# Side-chain swaps in a minibinder against VapC

The target was the bacterial tRNA(fMet)-specific endonuclease VapC.

Target sequence: MKYLLDTDHISCIQRRSRQDFQRLKSRMARYSSQDFALSIISFHEQTLGAHTFINRAKNNAEILKGYTLLREILQDFSKFPVLAFDEKALMIFERLQKKKVRIGTMDLKIASIALSRDLVLLTRNDQDFIKVPDLKMEDWISEV

Starting binder sequence: MTIDDAKEYVVRRFGFVNALYLVFNIRLYSRDEMTFDEFKSKARELGDPDIEAFLREFERDLGR

Here is the predicted structure of the unmutated complex.
Amino acid sequence: MKYLLDTDHISCIQRRSRQDFQRLKSRMARYSSQDFALSIISFHEQTLGAHTFINRAKNNAEILKGYTLLREILQDFSKFPVLAFDEKALMIFERLQKKKVRIGTMDLKIASIALSRDLVLLTRNDQDFIKVPDLKMEDWISEV
Amino acid sequence: MTIDDAKEYVVRRFGFVNALYLVFNIRLYSRDEMTFDEFKSKARELGDPDIEAFLREFERDLGR
Repeated sequence: MKYLLDTDHISCIQRRSRQDFQRLKSRMARYSSQDFALSIISFHEQTLGAHTFINRAKNNAEILKGYTLLREILQDFSKFPVLAFDEKALMIFERLQKKKVRIGTMDLKIASIALSRDLVLLTRNDQDFIKVPDLKMEDWISEV
Repeated sequence: MTIDDAKEYVVRRFGFVNALYLVFNIRLYSRDEMTFDEFKSKARELGDPDIEAFLREFERDLGR
């Protein structure tokens, strides 16, 4: 296992433009499927999206759609390797907070998971993640 | 096969990227957010040699 997908790379596979997807797919084809993982943080972020949709629902059809989506996110993520935010990740997260690494809390948690397992984070958000010491990151979907 | 059986099928038969893509498109099809012809077209875009065997099984039970 070598690579952890950030939420933007997951979304690229799920719903993105053909060019971004083909670029990502052709590069991932160089590796074993066992080399990739998702994180519990990306699951959390997608469930927050479903939660917001449910809270803004204006009719029964939208309520049903929102809860259906929430259940599907749970079921679909469970079919892939989803890395935990465990004690090792928590120790790294606390250390990064004490060093005053100022990025979003969700981003800092996913970076801590990647560091705890010596994984390369696949992300488009190099502006924030470059602030995390020792984090290996690559962007597989942006055009050169 | 059920929708969930189809998702399990693709996880077992395809690599990580293709499985994640197909699981998501099975979700969209099951929600009536794409037609079966659109689903087949998106699945064939993967260029995976196992796609036609999958689509044959999927169509038999879920293509209606």

All structures and changes in affinity described here were computed, not measured.

## Binder helix 2 and the surface beneath it

In trial 1, V17A/R31L increased predicted affinity and became the working design. Binder A17 kept the valine's contacts with target K25 and M28 but no longer reached F21. Binder R31 had formed a salt bridge with target E72 while lying near the positive K65, whereas leucine rested against target T68 and L69. Nonpolar packing and relief of repulsion may have outweighed the lost bridge, although neither swap was tested alone.

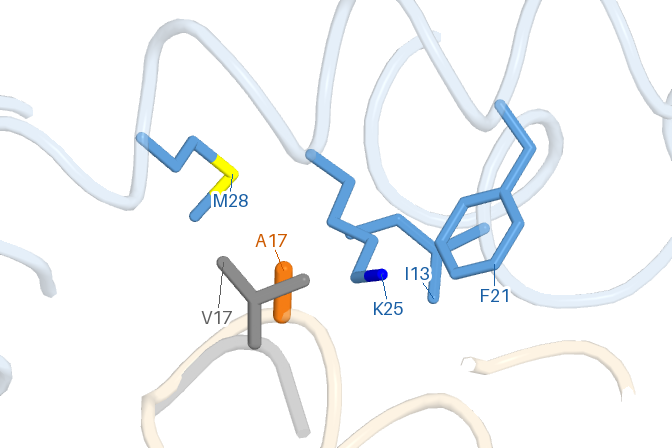
Binder swap V17A, with the old side chain in gray, the new one in orange and target I13, F21, K25 and M28 in blue. Each close-up shows one of several predicted models, with close polar atoms joined by dashes; the text follows the consensus of the predictions, so the two can differ.

Trial 2, N18K/S30Y, decreased predicted affinity. Binder S30 had only grazed target E72, and tyrosine lay against both E72 and T68. Binder position 18 still touched target K25, but now placed one lysine beside another, which may have cost more than the added packing returned.

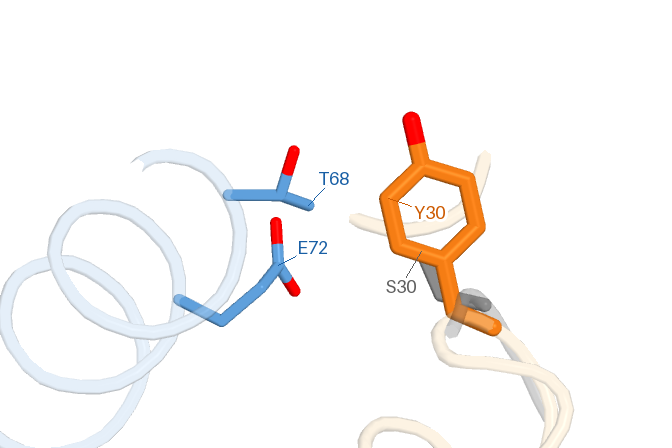
Binder swap S30Y beside target T68 and E72.

With L20D/F24Y in trial 3, predicted affinity decreased sharply. Binder L20 had sat against target I13 and F80, and binder F24 against target Q14 and R15. The variant could not be placed reliably, so its contacts were unknown. The cost of moving a carboxylate from water into a hydrophobic site offered one plausible explanation.

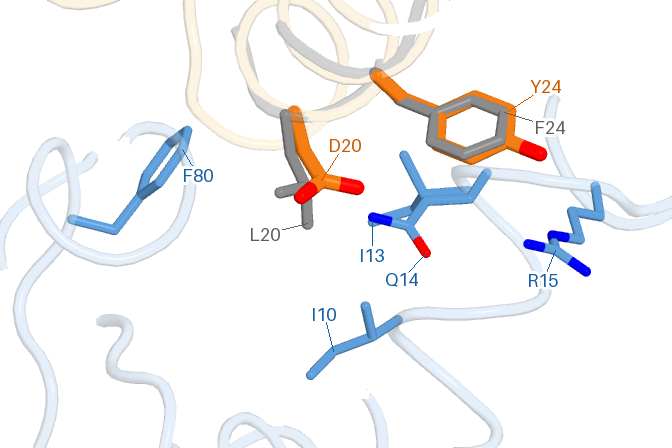
Binder swaps L20D/F24Y in an overlay with target I13, Q14, R15 and F80.

Trial 4 introduced F16N/Y21F and brought a large decrease in predicted affinity. Binder F16 had filled a pocket lined by target L5, M28, S33, F36, L38 and F80, while asparagine merely brushed S33. The binder shifted, and its new F21 reached beyond target F21 to I13, L24, K25 and M28. That broader contact apparently could not make up for the vacated pocket.

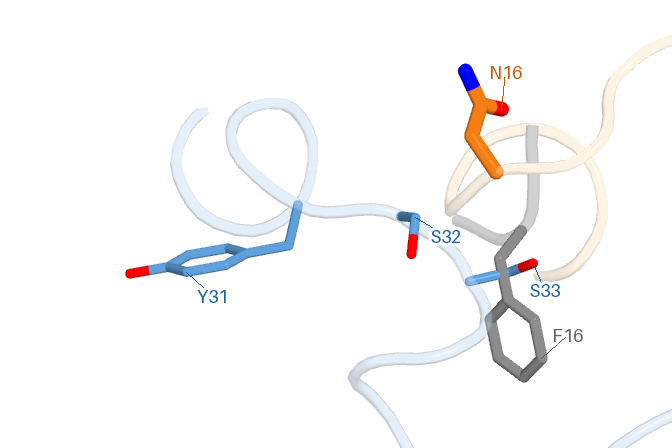
Binder swap F16N in an overlay with target Y31, S32 and S33.

## The target's charged helix and neighboring pocket

Trial 5, E8S/S30V, increased predicted affinity, and both swaps were carried forward. On binder helix 1, S8 replaced the glutamate's salt bridge to target K79 with a hydrogen bond. On helix 2, V30 settled against target E72, which serine had scarcely reached. The result suggested that a charge pair at binder position 8 was dispensable, at least alongside this closer packing.

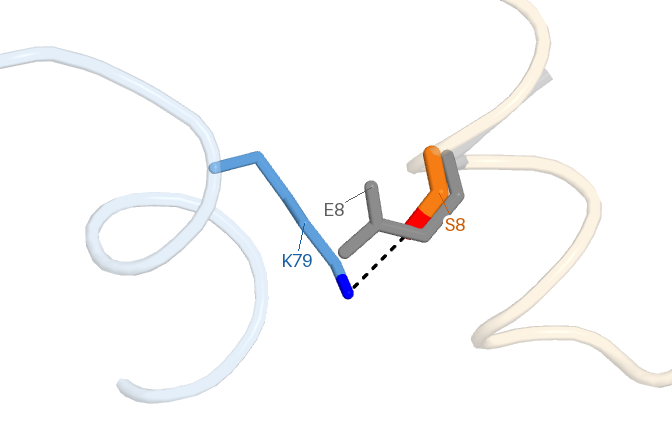
Binder swap E8S beside target K79.

F16S/F24L, in trial 6, greatly decreased predicted affinity. Of the pocket residues around binder F16, serine touched only target S33, and the backbone hydrogen bond to it disappeared. Binder L24 added target I10 and I13 to the existing Q14 contact. As in trial 4, packing gained elsewhere seemed a poor substitute for the aromatic ring at position 16.

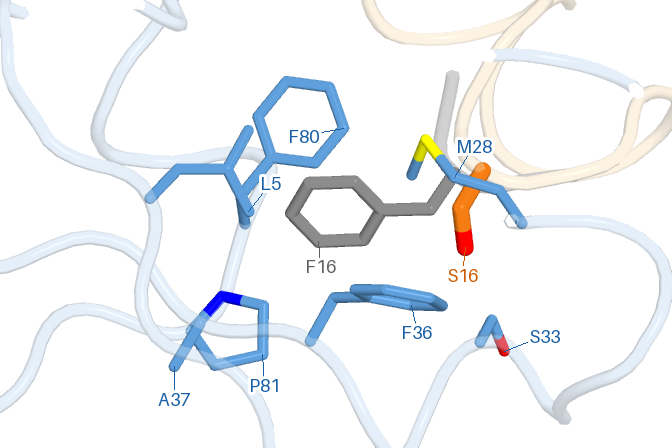
Binder swap F16S among target L5, M28, S33, F36 and F80.

After R27Q/E45D in trial 7, predicted affinity decreased. Binder R27, on helix 2, had formed a salt bridge with target D76, hydrogen-bonded to Q46 and lain along E72 and I73. The shorter, neutral glutamine managed only the E72 contact and a hydrogen bond to D76. Binder position 45 hardly engaged the target in either form, making the loss of arginine's reach and charge the likelier cause.

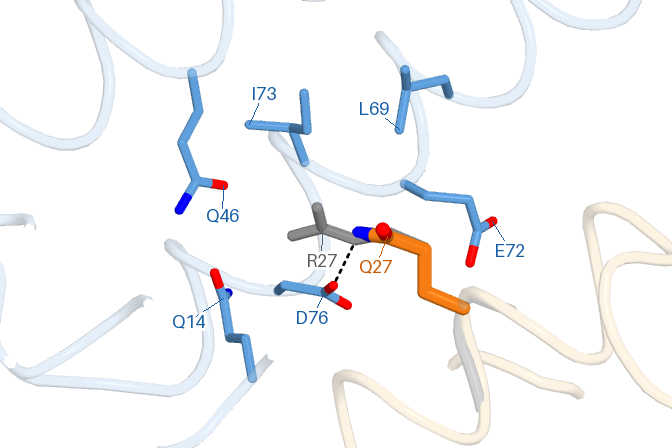
Binder swap R27Q near target Q46, E72, I73 and D76.

## Binder helices 1 and 3 and the hydrophobic patches

Trial 8 combined V11A/R13N/K42N/E57D and increased predicted affinity, giving the next working design. On binder helix 3, K42 had been close to the positive target R16, and asparagine turned that likely repulsion into a hydrogen bond. On helix 1, A11 touched target K79 where valine had touched F80. Binder positions 13 and 57 made no lasting target contact before or after. The change at 42 offered the clearest chemical explanation, but its share was not isolated.

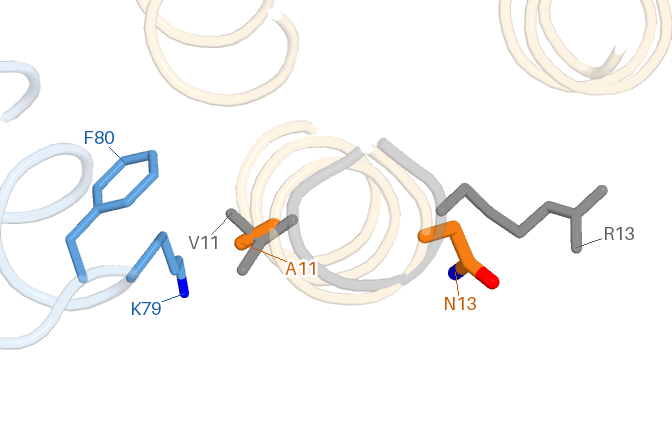
Binder swaps V11A/R13N, shown with target K79 and F80.

In trial 9, F16I/N42S/E45D/L46F decreased predicted affinity. Binder I16 retained target M28, S33 and F36 but lost L5, L38 and F80, suggesting that a smaller hydrophobic group filled the pocket incompletely. Binder S42 also gave up the hydrogen bond to target R16. Binder D45 preserved a salt bridge with target R18, while binder F46 stayed against target F21 and K25 without the backbone hydrogen bond to K25.

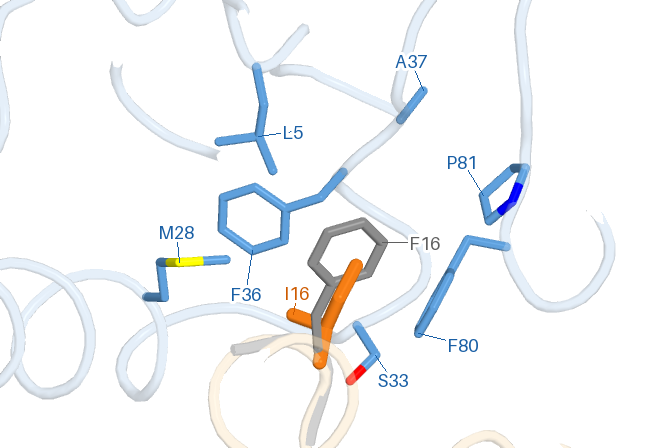
Binder swap F16I among target L5, M28, S33, F36 and F80.

Trial 10, A17V/L31F, produced a decrease in predicted affinity. Both larger side chains kept their predecessors' partners, with binder V17 adding target I13 and binder F31 adding target E72. Binder E33, in the loop after helix 2, stopped packing against target K65, but the contacts did not clearly explain the result.

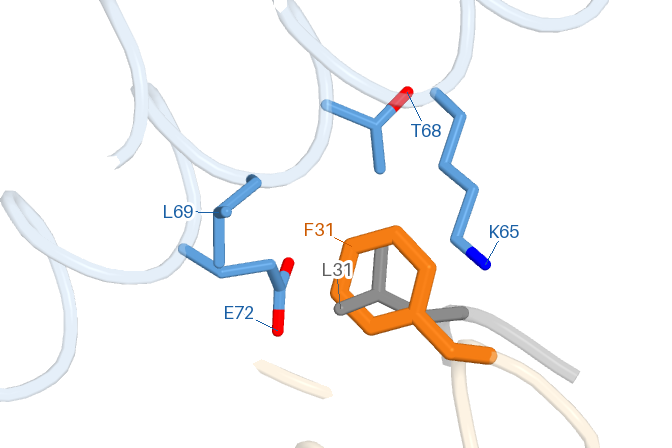
Binder swap L31F beside target K65, T68, L69 and E72.

With K7M/L20S in trial 11, predicted affinity decreased steeply. Binder K7, on helix 1, had formed salt bridges with target E72 and D76 and a hydrogen bond with Q75, while binder L20 had covered target I13 and F80. The variant docked differently, with its M7 grazing target S11 and R15 and its S20 meeting target E45 and L48. Removing a charged anchor and a hydrophobic one together probably undermined the original arrangement.

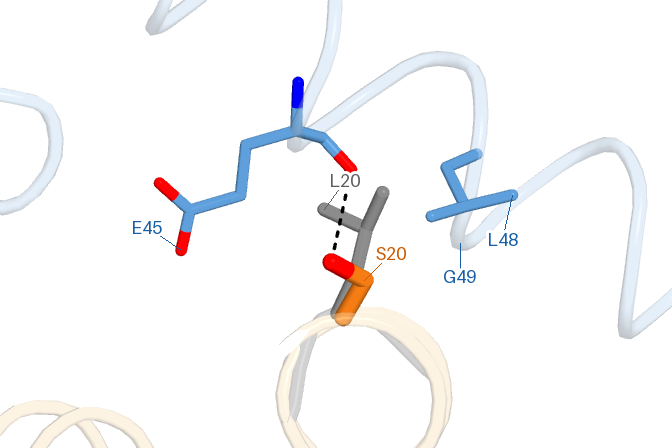
Binder swap L20S in an overlay with target E45, L48 and G49.

## The interface edges and the target helix around D76

Trial 12, L31W/L46E, led to a large decrease in predicted affinity. Binder W31 kept target K65 and L69 but exchanged T68 for F53. On helix 3, binder L46 had rested on target F21 and K25, whereas glutamate found no stable partner. The salt bridge from binder E45 to target R18 also vanished, suggesting that this edge had loosened.

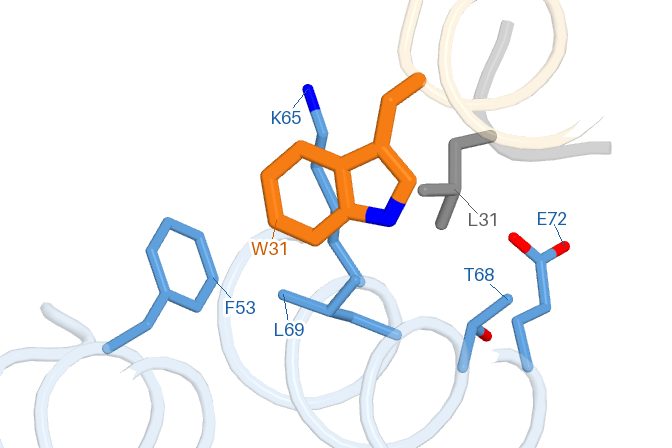
Binder swap L31W near target F53, K65, T68 and L69.

V23W/V30N/E45D/L46Y strongly decreased predicted affinity in trial 13. Binder V23 had fitted against target D76 and F80, binder V30 against target E72, and the helix 3 pair against target R18, F21 and K25. No dependable binding geometry emerged for the variant. Tryptophan may have been too bulky for the middle of helix 2, but the swaps' effects could not be separated.

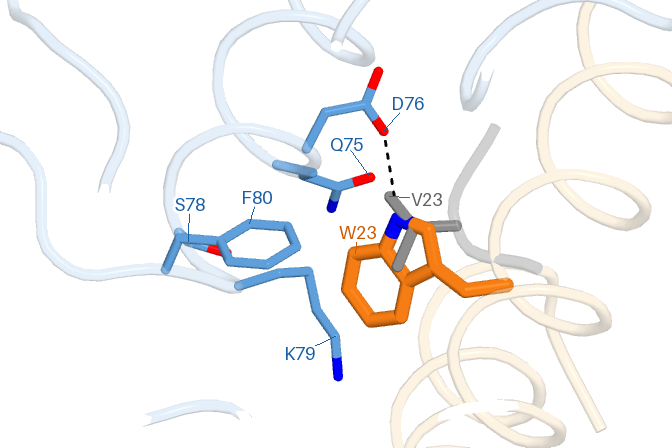
Binder swap V23W, shown with target Q75, D76, K79 and F80.

In trial 14, K7M/S8R decreased predicted affinity markedly. Methionine at binder position 7 still touched target K79 but lost the lysine's polar links to E72, Q75 and D76. At binder position 8, arginine replaced a hydrogen bond to target K79 with a nearby positive charge. Both swaps appeared to spoil the charge match with this target helix.

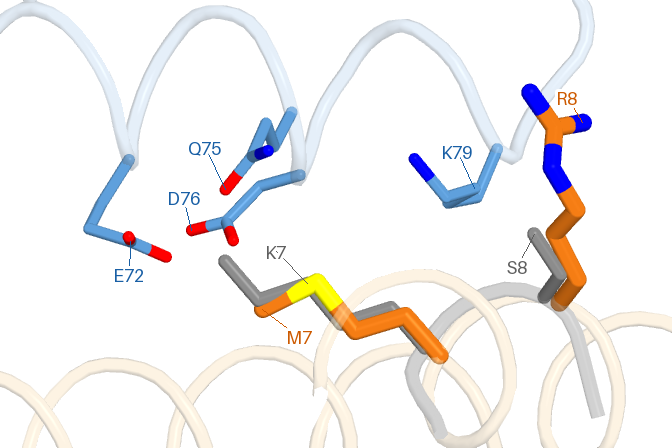
Binder swaps K7M/S8R facing target E72, Q75, D76 and K79.

## Target Q14 and the flanking contacts

Trial 15 introduced F24Q/L31T, and predicted affinity decreased. Binder Q24 maintained contact with target Q14 and added a hydrogen bond to it. Binder T31 retained target L69 but fell short of K65 and T68, and binder E33 lost its salt bridge to target K65. Together with the phenylalanine and tryptophan variants, this suggested that leucine's intermediate size suited position 31, although each came with another swap.

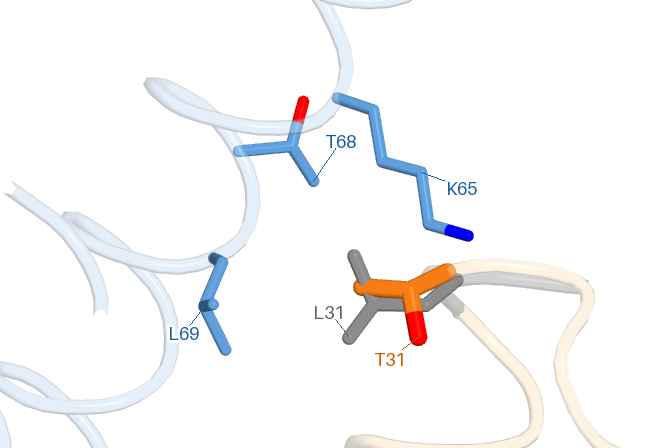
Binder swap L31T beside target K65, T68 and L69.

L20F/F24D gave a decrease in predicted affinity in trial 16. Binder F20 kept target I13 and F80 and extended to I10, Q14 and L38. Binder D24 hydrogen-bonded to target Q14 but brought a negative charge near target D76. That repulsion, or crowding by the larger ring at position 20, may have outweighed the new contacts.

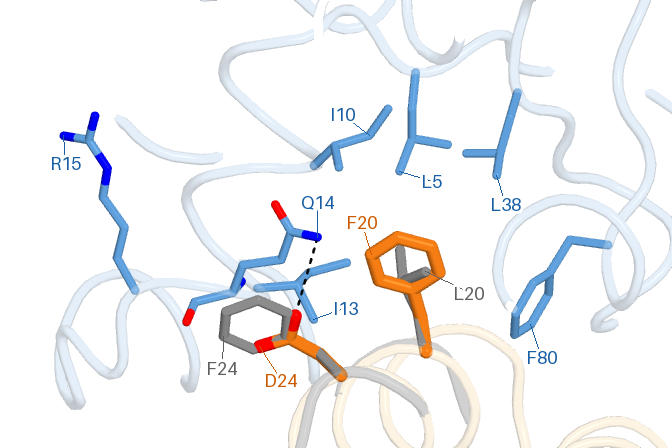
Binder swaps L20F/F24D among target I10, I13, Q14, L38 and F80.

In trial 17, V30H/L46E decreased predicted affinity. Binder H30 added a hydrogen bond to target E72, and binder E46 formed a salt bridge with target K25. However, the leucine's packing against target F21 and K25 disappeared, along with its backbone hydrogen bond. The new polar pairs, which had to compete with water, probably did not repay that loss.

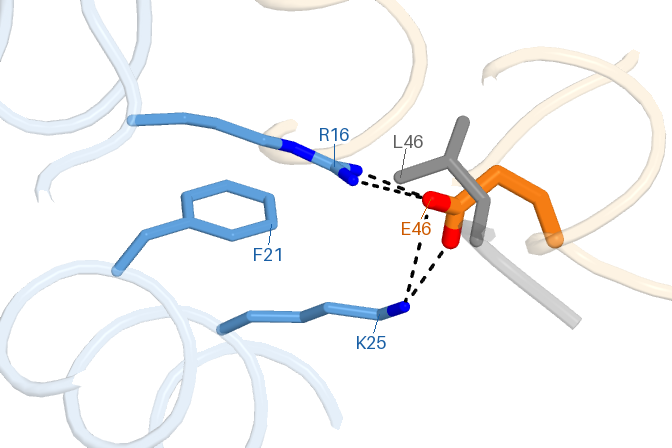
Binder swap L46E near target R16, F21 and K25.

## The whole interface

The best design overall was the working design from trial 8, carrying E8S/V11A/R13N/V17A/S30V/R31L/K42N/E57D. Its predicted affinity was far higher than that of the starting binder, and its interface was modelled with confidence.

Final binder sequence: MTIDDAKSYVARNFGFANALYLVFNIRLYVLDEMTFDEFKSNARELGDPDIEAFLRDFERDLGR

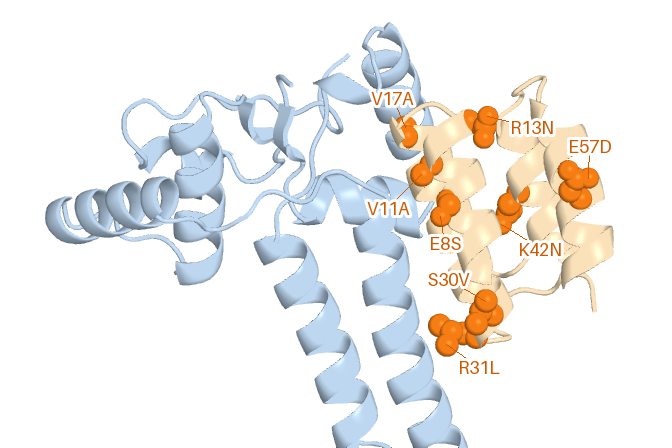
The final complex, with the target in pale blue, the binder in pale orange and side chains that differ from the start as orange spheres.

The predictions favored a hydrophobic face on binder helix 2, with aromatic F16 in the pocket around target M28, F36 and F80, L20 against target I13 and F80, and compact V23 beside target D76 and F80. They also favored long, positive side chains at binder positions 7 and 27, facing target E72 and D76. Around this core, the preferred binder residues were small at 11 and 17, valine at 30, and leucine at 31 and 46. Neutral hydrogen-bonding groups at binder positions 8 and 42 suited target K79 and R16, respectively.

Because swaps always came in groups, these preferences remained inferences. On that basis, the predictions favored avoiding small polar residues at binder positions 16 and 20, bulky aromatics at 23, 31 and 46, glutamate at 46, and like charges beside target R16, K25, K65, D76 or K79.